The surface this antibody covers is a strip of mostly hydrophobic β-strand, bordered on one side by the end of a helix and the loop that follows it, and on the other by the protein's C-terminal helix and tail. It belongs to ATP synthase subunit F from Candidatus Bathyarchaeota. All structures and binding effects described here are computed, and none has been measured.

Target sequence: MIGYVIGDGDMVTGFRLVGVDGVEVASVDEAKQALDKALALSDVGIIVISQAYSTDPAIRDQIDKVRQERITPLIVELPGSRGQSKYIPISSTISKILGIKI

Starting antibody Fv: VH: EVQLVESGGDLVKPGGSLKLSCAASGFTFSSYIMSWVRQTPDKRLEWVATINDDGDDTYYPDTVKGRFTISRDNAKNTLYLQMSSLKSEDTAMYYCTRSLLKPFLYLNAMAYWGQGTSVTVSS VL: NIMMTQSPSSLAVSAGEKVTMNCKSSQSPYIPFIGRYSLAWYQQKPGQSPKLLIYWASRRHSGVPDRFTGSGSGTDFTLTISSVQTEDLAVYYCHQVDDDLIRTFGGGTKLEIK

Co-folded model of the target and the binder:
Amino acid sequence: MIGYVIGDGDMVTGFRLVGVDGVEVASVDEAKQALDKALALSDVGIIVISQAYSTDPAIRDQIDKVRQERITPLIVELPGSRGQSKYIPISSTISKILGIKI
Amino acid sequence: EVQLVESGGDLVKPGGSLKLSCAASGFTFSSYIMSWVRQTPDKRLEWVATINDDGDDTYYPDTVKGRFTISRDNAKNTLYLQMSSLKSEDTAMYYCTRSLLKPFLYLNAMAYWGQGTSVTVSS
Amino acid sequence: NIMMTQSPSSLAVSAGEKVTMNCKSSQSPYIPFIGRYSLAWYQQKPGQSPKLLIYWASRRHSGVPDRFTGSGSGTDFTLTISSVQTEDLAVYYCHQVDDDLIRTFGGGTKLEIK
Repeated sequence: MIGYVIGDGDMVTGFRLVGVDGVEVASVDEAKQALDKALALSDVGIIVISQAYSTDPAIRDQIDKVRQERITPLIVELPGSRGQSKYIPISSTISKILGIKI
Repeated sequence: EVQLVESGGDLVKPGGSLKLSCAASGFTFSSYIMSWVRQTPDKRLEWVATINDDGDDTYYPDTVKGRFTISRDNAKNTLYLQMSSLKSEDTAMYYCTRSLLKPFLYLNAMAYWGQGTSVTVSS
Repeated sequence: NIMMTQSPSSLAVSAGEKVTMNCKSSQSPYIPFIGRYSLAWYQQKPGQSPKLLIYWASRRHSGVPDRFTGSGSGTDFTLTISSVQTEDLAVYYCHQVDDDLIRTFGGGTKLEIK
């Protein structure tokens, strides 16, 4: 099972330290394109997306559709690194979801 | 086909110890989260322990924490439950269970259950 | 500790009837950052081990007949059997996982066929 991160530079860097790759995005359009690409990958089991983008109406609709229609990938919505998640260790949330130890 | 076969259940006295085993086959054992669940004589189900896929993280309810230890040997496809300081309320059928999904600890249902092994704690 | 209360504790119906049973939790099993409920339903037939029926509150496990439907939200969840068959004689348990990974089962609903 492979994870994939869509977020700002700090978020992507943080997840790479624990072995989860991703793409840095700077706009809603970039985030939507990254999400479309990740959803097309057959081996992605978890997609982590910053709430800075997942609240966009179009991205929201796509996330809701995926959750309704598919068992995988699990879409995890986290605050960006500059919000509440900045002081929450990424490892505690992700290790619970992924079942891995940091 | 997924198979889980528990063994090691016995009659023991209060304060005693017992080690349960669960032999797994028909799936990649090292990829799944495993749990022990017990069913008491009144038919209530009670979760006992959970272990992640590589064995590094273990979780217990307060009722057994400090007395029970879940472990796994991924090379032998075997799950264990070491029980110590046994009490009469530990009397139950003990089930080995496998997660539905690979390593989603937080969301995992128990998709496969063994036949159970019976533990009786009585003086 | 989370409490899960199932109702009724038992019921008896004729084959072909619709059955509804309820599970109420003291704490919602909703996980906002995943958008899923960590709520499952298990069936235990006499002399057998429990079997998974429903996970994520409403998704049928592989091989589970269409007559089994899970629904609900918040703290209130329902298992419905649209046309009960004689082989559905069982105890049904709900179950949730909380954010400390504590797993809690309901007390069960015993279904009998008249």

Residues are numbered sequentially along each chain, not by an antibody scheme, and those without a heavy-chain or light-chain label belong to the target. Each variant is built on, and compared with, the best design so far, called the template.

The first variant combines light-chain R36Y in CDR-L1 with light-chain R59F in CDR-L2. The first arginine hydrogen-bonds to the backbone of R67 and R70, while the second bonds to the backbone of Q68 and rests on I71. Predicted binding is much weaker, and the complex cannot be modelled with confidence. Aromatic rings probably cannot replace the arginines' several hydrogen-bond donors, though either substitution could be responsible.

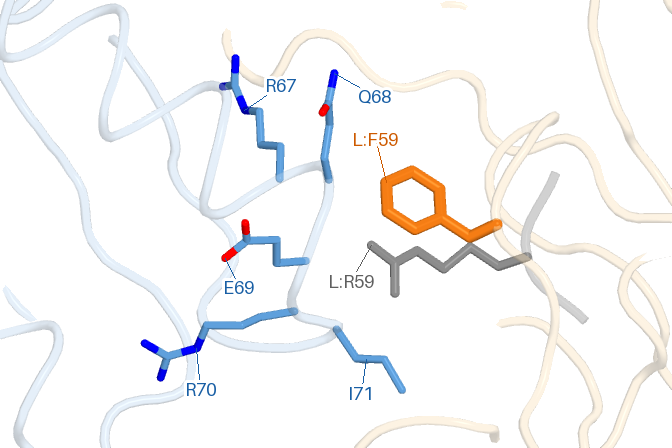
Light-chain R59F beside target residues R67 to I71, with the old side chain gray, the new one orange and the target blue. Here and below, any dashes link polar atoms that lie close in one sampled model; the description keeps to bonds found in a majority of the models.

Next, light-chain R59S shortens the side chain that reaches Q68 and I71, and heavy-chain D53H alters a CDR-H2 residue with no steady contact. This variant has weaker predicted binding. Neither new residue holds on to the target, so serine may simply be too short, although an indirect effect of the histidine is possible.

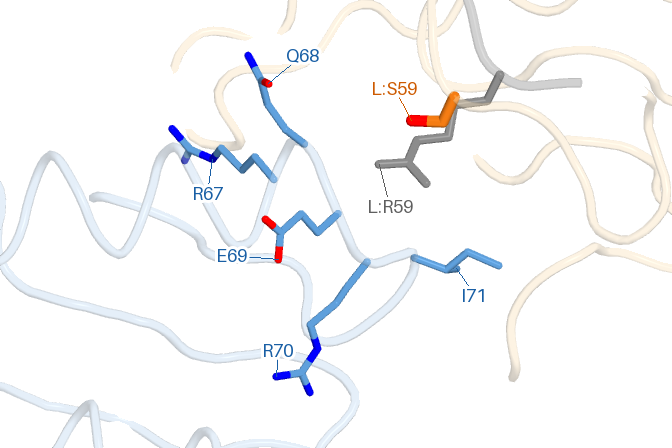
Light-chain R59S near target Q68, E69 and I71.

Light-chain R59Y replaces the same arginine, together with light-chain G35R at a glycine that only grazes R67. The prediction is for much weaker binding, with no reliable placement of the antibody. A new positive charge beside R67 could be repelled, and the tyrosine may fit poorly as well.

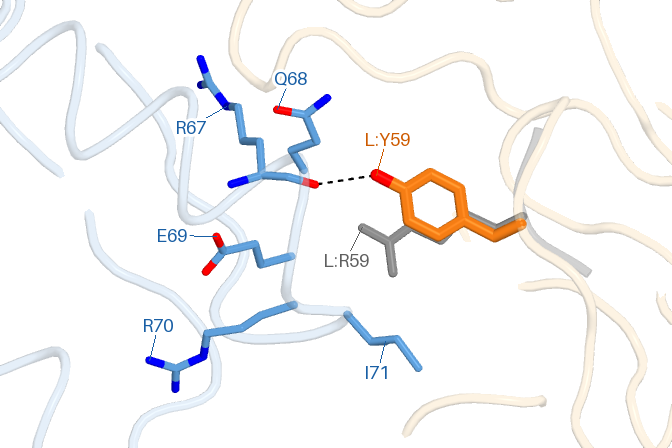
Light-chain R59Y alongside the target stretch from R67 to I71.

Light-chain F33 lies against V76, L78 and I97, and its backbone hydrogen-bonds to that of E77. Light-chain F33T is paired with heavy-chain L101M, at a CDR-H3 leucine that just brushes I71. Predicted binding is essentially unchanged. Threonine keeps the backbone bond and the L78 contact, methionine packs against I71, and light-chain I34 now reaches L74. Either the aromatic ring is dispensable or these gains offset its loss.

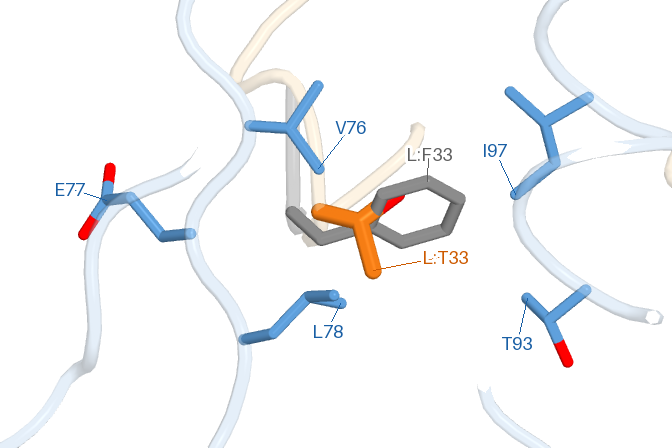
Light-chain F33T with target V76, E77, L78 and I97.

Heavy-chain F104V shrinks the CDR-H3 residue that covers M1, I46 and L74, while light-chain R36W replaces the arginine bonded to R67 and R70. Binding is predicted to be much weaker, and no trustworthy pose emerges. Valine probably covers less of the hydrophobic patch, and tryptophan has only one side-chain donor to offer the backbone.

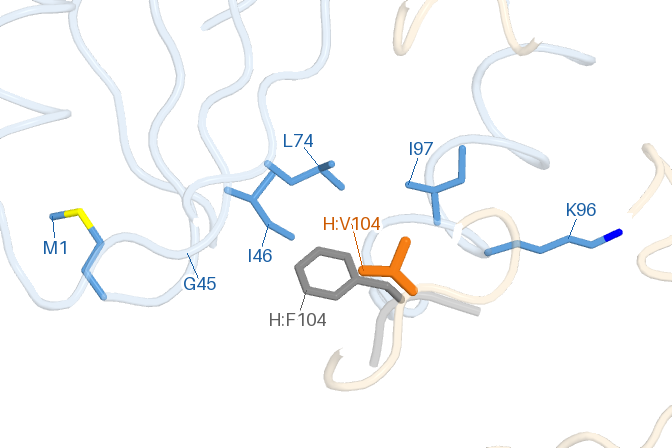
Heavy-chain F104V near target M1, I46 and L74.

Light-chain G35R, next to R67, is now combined with light-chain W56Y, at a CDR-L2 tryptophan lying across I71 and L74. The result is much weaker predicted binding and an uncertain pose. Both variants containing light-chain G35R fare this way, which casts suspicion on it without clearing the smaller ring of tyrosine.

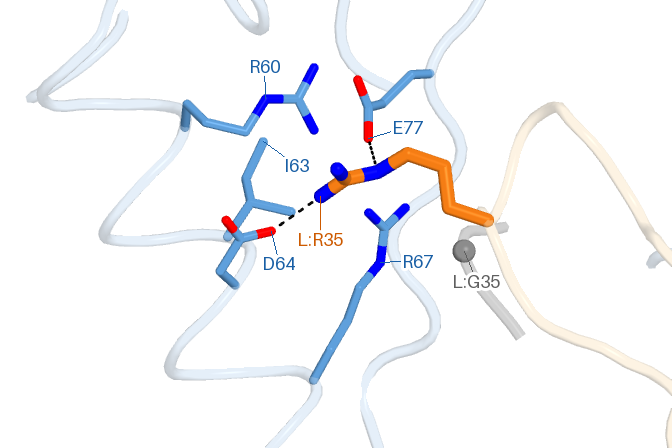
Light-chain G35R among target R60, I63, D64, R67 and E77.

Heavy-chain D56L removes a CDR-H2 aspartate at the fringe of K101, and heavy-chain P103R replaces a CDR-H3 proline that skims L98 and G99. Predicted binding becomes weaker. Leucine finds no lasting partner, whereas arginine packs against I2 and makes a backbone hydrogen bond with G99. These added contacts do not explain the decline.

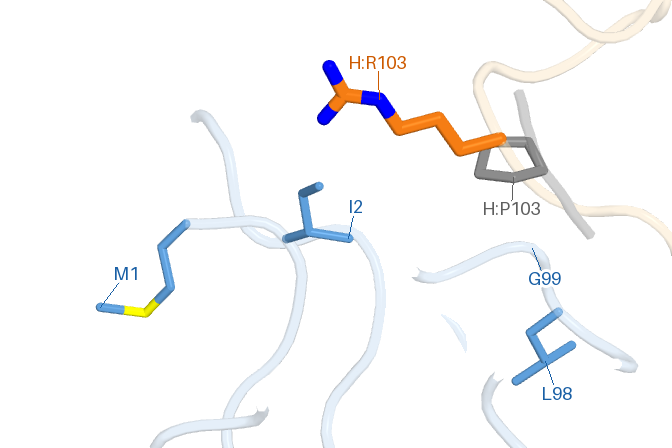
Heavy-chain P103R near target M1, I2, L98 and G99.

The next variant puts heavy-chain F104L over the M1, I46 and L74 patch and light-chain R36N at the backbone contacts with R67 and R70. Much weaker binding is predicted, with no dependable model of the complex. Leucine retains hydrophobic character and asparagine can donate hydrogen bonds, but either may lack the necessary reach.

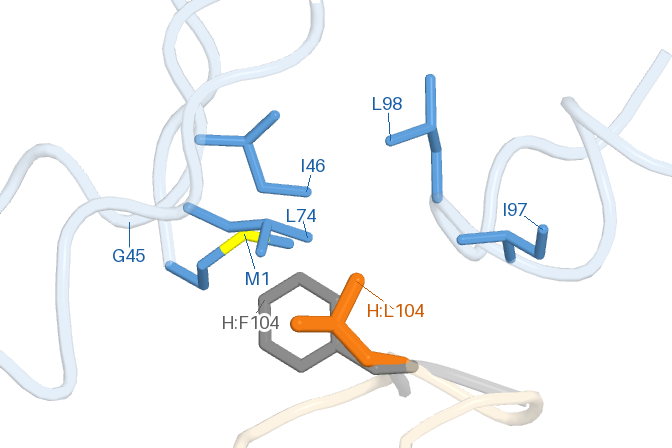
Heavy-chain F104L beside target M1, I46, L74 and I97.

Light-chain G35Q adds a side chain next to R67, while light-chain R59G removes the one touching Q68 and I71. Predicted binding is much weaker, and the pose is unresolved. Glutamine is neutral, so charge repulsion cannot be the cause here. Crowding in CDR-L1 or the loss of the CDR-L2 contacts is more plausible.

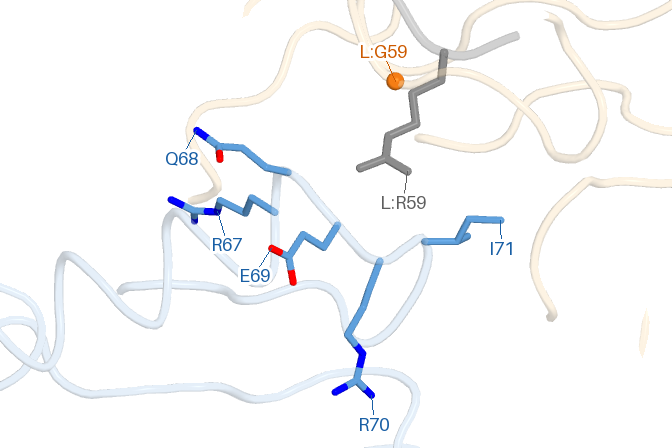
Light-chain R59G next to target Q68 and I71.

Light-chain I34N changes a residue whose backbone hydrogen-bonds to R67, and it comes with light-chain R59Y at the Q68 and I71 contact. The model predicts much weaker binding and settles on no clear pose. Asparagine could in principle keep a backbone bond, and every variant with a ring at light-chain 59 has fallen sharply, so the tyrosine is a reasonable suspect.

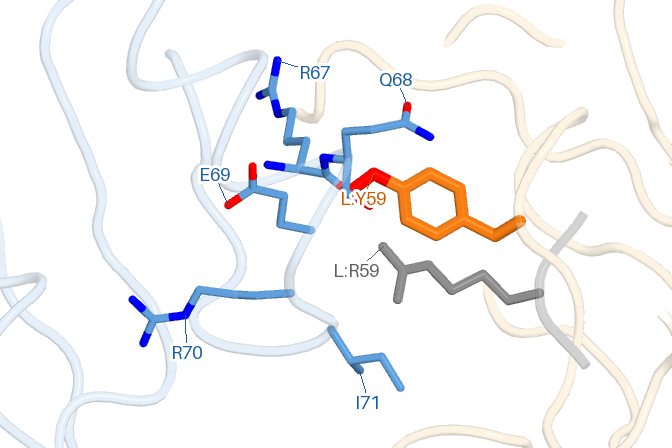
Light-chain R59Y facing target residues R67 to I71.

Heavy-chain D56Q, at the edge of K101, accompanies light-chain R36Q, at the arginine that bonds to R67 and R70. Predicted binding is far weaker, without a credible pose. Because the aspartate hardly touches the target, the arginine is the likelier loss: glutamine is polar, but shorter and uncharged.

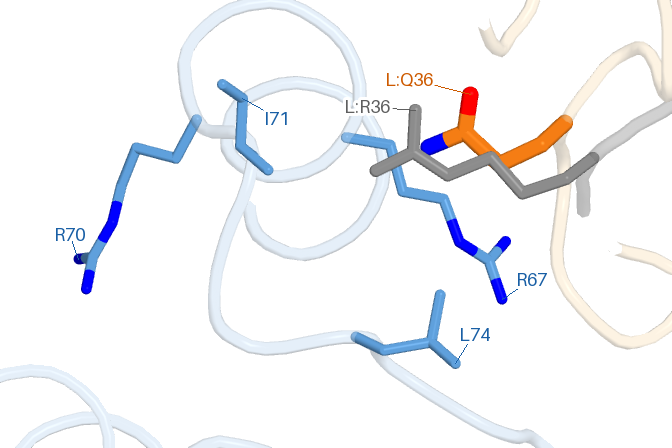
Light-chain R36Q with target R67, R70, I71 and L74.

Light-chain F33L alters the ring lying on V76, L78 and I97, and light-chain Y55V alters a framework residue in marginal contact with I71. Predicted binding is stronger, and this variant becomes the template, carrying both substitutions forward. Leucine keeps those three contacts and adds I94, although the backbone bond to E77 is lost, and valine packs against I71.

Elsewhere, heavy-chain L101 meets T72, and light-chain R36 gains a bond to the backbone of P73 and packing against L74. Smaller aliphatic side chains may let the antibody sit closer, but their separate contributions are unknown.

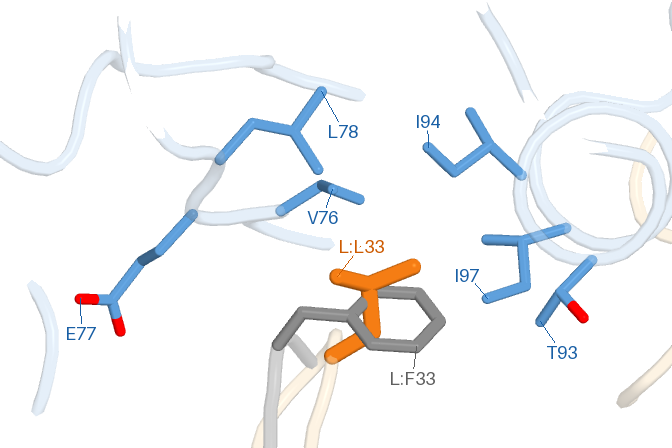
Light-chain F33L near target V76, L78, I94 and I97.

In this template, light-chain R36 bonds to the backbone of R67, R70 and P73, and heavy-chain P103 has a backbone bond with G99. Light-chain R36Y and heavy-chain P103S together give much weaker predicted binding. Serine preserves the G99 bond. Tyrosine still packs against R67 and L74 but makes none of the three hydrogen bonds, and light-chain R59 slips off E69 and I71. New contacts, including light-chain I34 with V76, do not compensate, which suggests that the arginine's hydrogen bonds matter more than its bulk.

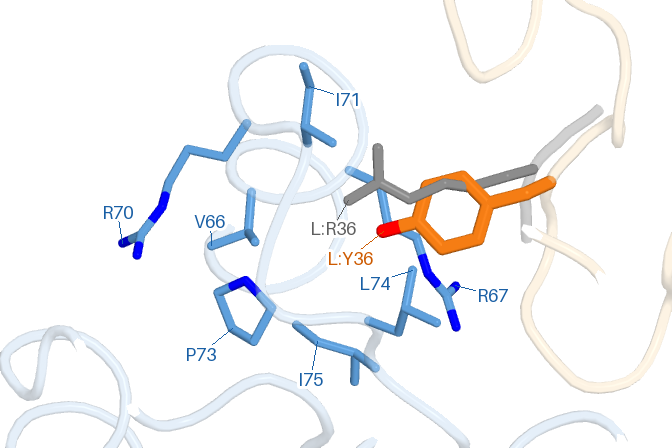
Light-chain R36Y among target R67, R70, P73 and L74.

Heavy-chain D56 forms a salt bridge with K101 in the template, while light-chain R59 bonds to the backbone of Q68 and E69 and touches I71. The next variant makes heavy-chain D56L and light-chain R59N. Binding is predicted to be stronger, so both substitutions enter the template.

Asparagine retains the Q68 bond and the I71 contact. Leucine has no steady contact, but heavy-chain D53 takes over the salt bridge. A compact amide may be enough for this helix end, though the contacts do not fully explain the gain, and heavy-chain D56L also appeared in a variant predicted to be weaker.

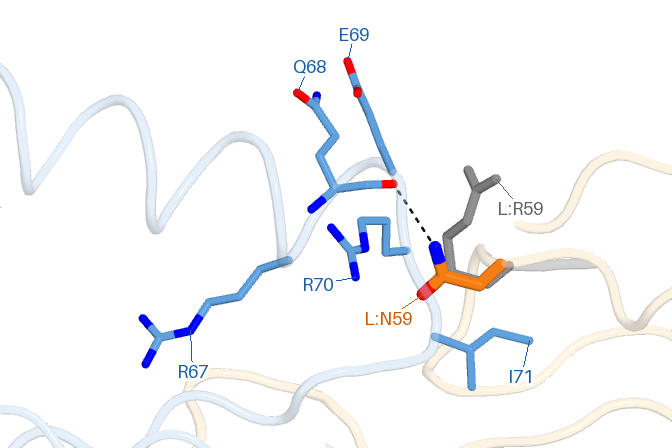
Light-chain R59N beside target Q68, E69 and I71.

Heavy-chain N52T changes a residue that barely reaches K101, and heavy-chain P103K changes the proline resting on G99. Predicted binding stays about level, and the template is kept. Lysine maintains the G99 packing and adds a backbone bond, while threonine has no steady contact and heavy-chain D53 loses its salt bridge. The gain and loss may cancel.

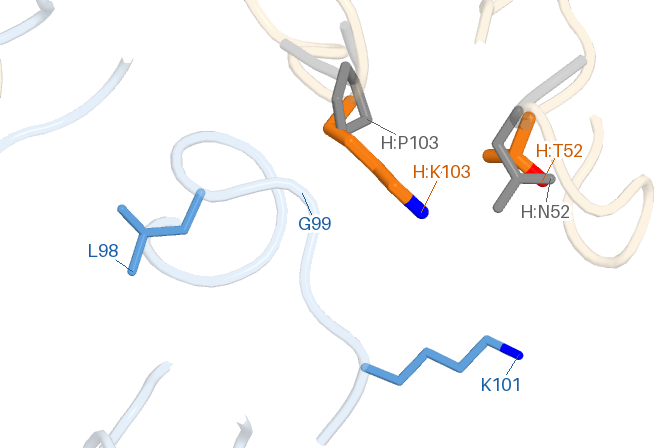
Heavy-chain P103K and N52T with target L98, G99 and K101.

Light-chain G35L places a side chain beside R67, and light-chain L101M replaces a CDR-L3 leucine that packs against K96. Weaker binding is predicted. The new leucine does contact R67, and heavy-chain F104 reaches I97, but methionine leaves K96 and light-chain R36 loses its bond to P73. Bulk at light-chain 35 may disturb the neighboring arginine, although the lost K96 contact could also account for the result.

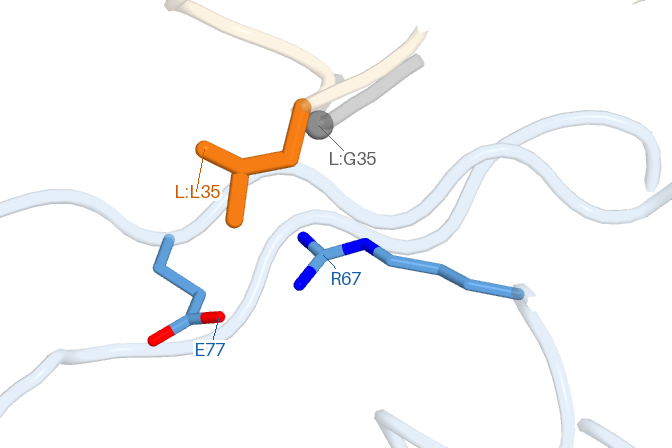
Light-chain G35L near target R67 and E77.

Heavy-chain D53T removes a salt-bridge partner of K101, and light-chain N59R restores arginine at the Q68 and I71 contact. Predicted binding comes out weaker. Arginine keeps both contacts and adds E69, while threonine makes no steady contact and heavy-chain D57 pairs with K101 instead. The outcome fits a preference for asparagine at light-chain 59, for aspartate at heavy-chain 53, or both, and extra contacts evidently guarantee nothing.

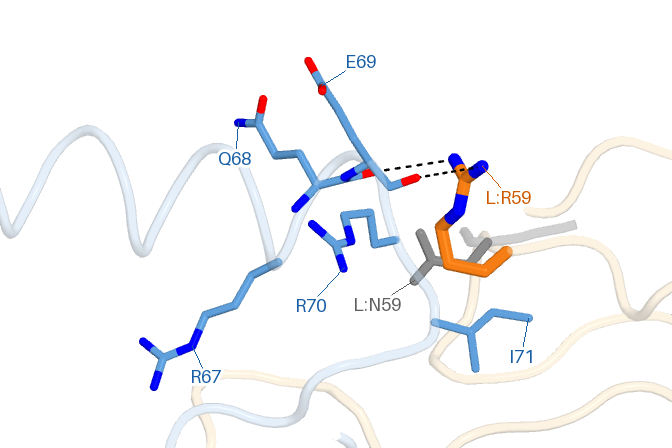
Light-chain N59R along target residues R67 to I71.

Heavy-chain L101M, at the leucine touching T72, is combined with light-chain L33I, at the leucine touching V76, I94 and I97. There is little change in predicted binding, so neither is adopted. Methionine adds M1. Isoleucine trades I97 for L78 and regains the E77 backbone bond, while heavy-chain F104 picks up I97. Similar hydrophobic side chains seem able to share out this surface in different ways.

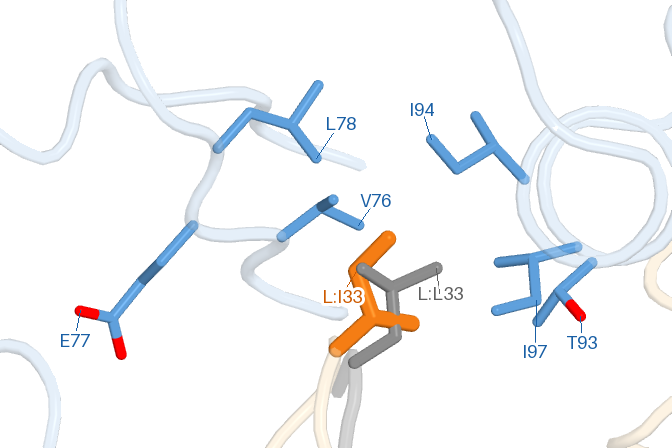
Light-chain L33I with target V76, E77, L78, I94 and I97.

The best design overall carries light-chain F33L, Y55V and R59N with heavy-chain D56L. Its predicted binding is much stronger than that of the starting antibody, and its interface is modelled with confidence.

Final antibody Fv: VH: EVQLVESGGDLVKPGGSLKLSCAASGFTFSSYIMSWVRQTPDKRLEWVATINDDGLDTYYPDTVKGRFTISRDNAKNTLYLQMSSLKSEDTAMYYCTRSLLKPFLYLNAMAYWGQGTSVTVSS VL: NIMMTQSPSSLAVSAGEKVTMNCKSSQSPYIPLIGRYSLAWYQQKPGQSPKLLIVWASNRHSGVPDRFTGSGSGTDFTLTISSVQTEDLAVYYCHQVDDDLIRTFGGGTKLEIK

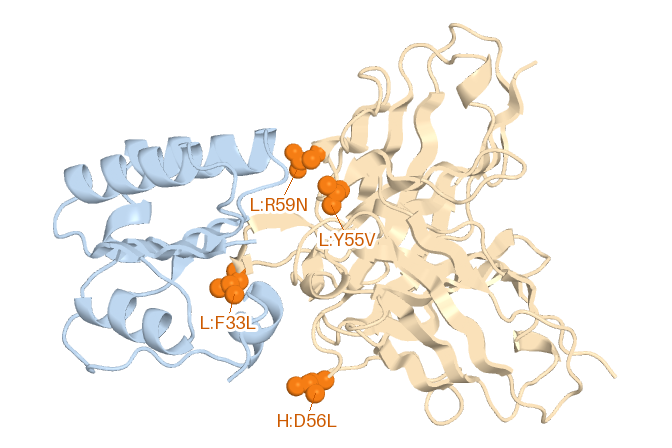
The whole final complex, with the target pale blue, the antibody pale orange and the side chains that differ from the start as orange spheres.

The predictions favor a binder that supplies hydrogen-bond donors to the target's backbone from R67 to P73. Arginine at light-chain 36 appears central, since every variant replacing it has much weaker predicted binding, albeit always with a second substitution. Asparagine at light-chain 59 serves Q68, and glycine is the safest neighbor at light-chain 35.

Around these bonds, the models favor hydrophobic cover: leucine or isoleucine at light-chain 33 for V76 and I94, valine and tryptophan at light-chain 55 and 56 around I71, and phenylalanine at heavy-chain 104 for I46 and L74. At the edge, leucine at light-chain 101 rests on K96, and the aspartates at heavy-chain 53 and 54 pair with K101.

The changes to avoid, as far as paired substitutions can show, are replacing light-chain R36, adding a side chain at light-chain 35, and putting a ring or a very small residue at light-chain 59. Shrinking heavy-chain F104 remains an open question, because it is only tried together with the loss of light-chain R36.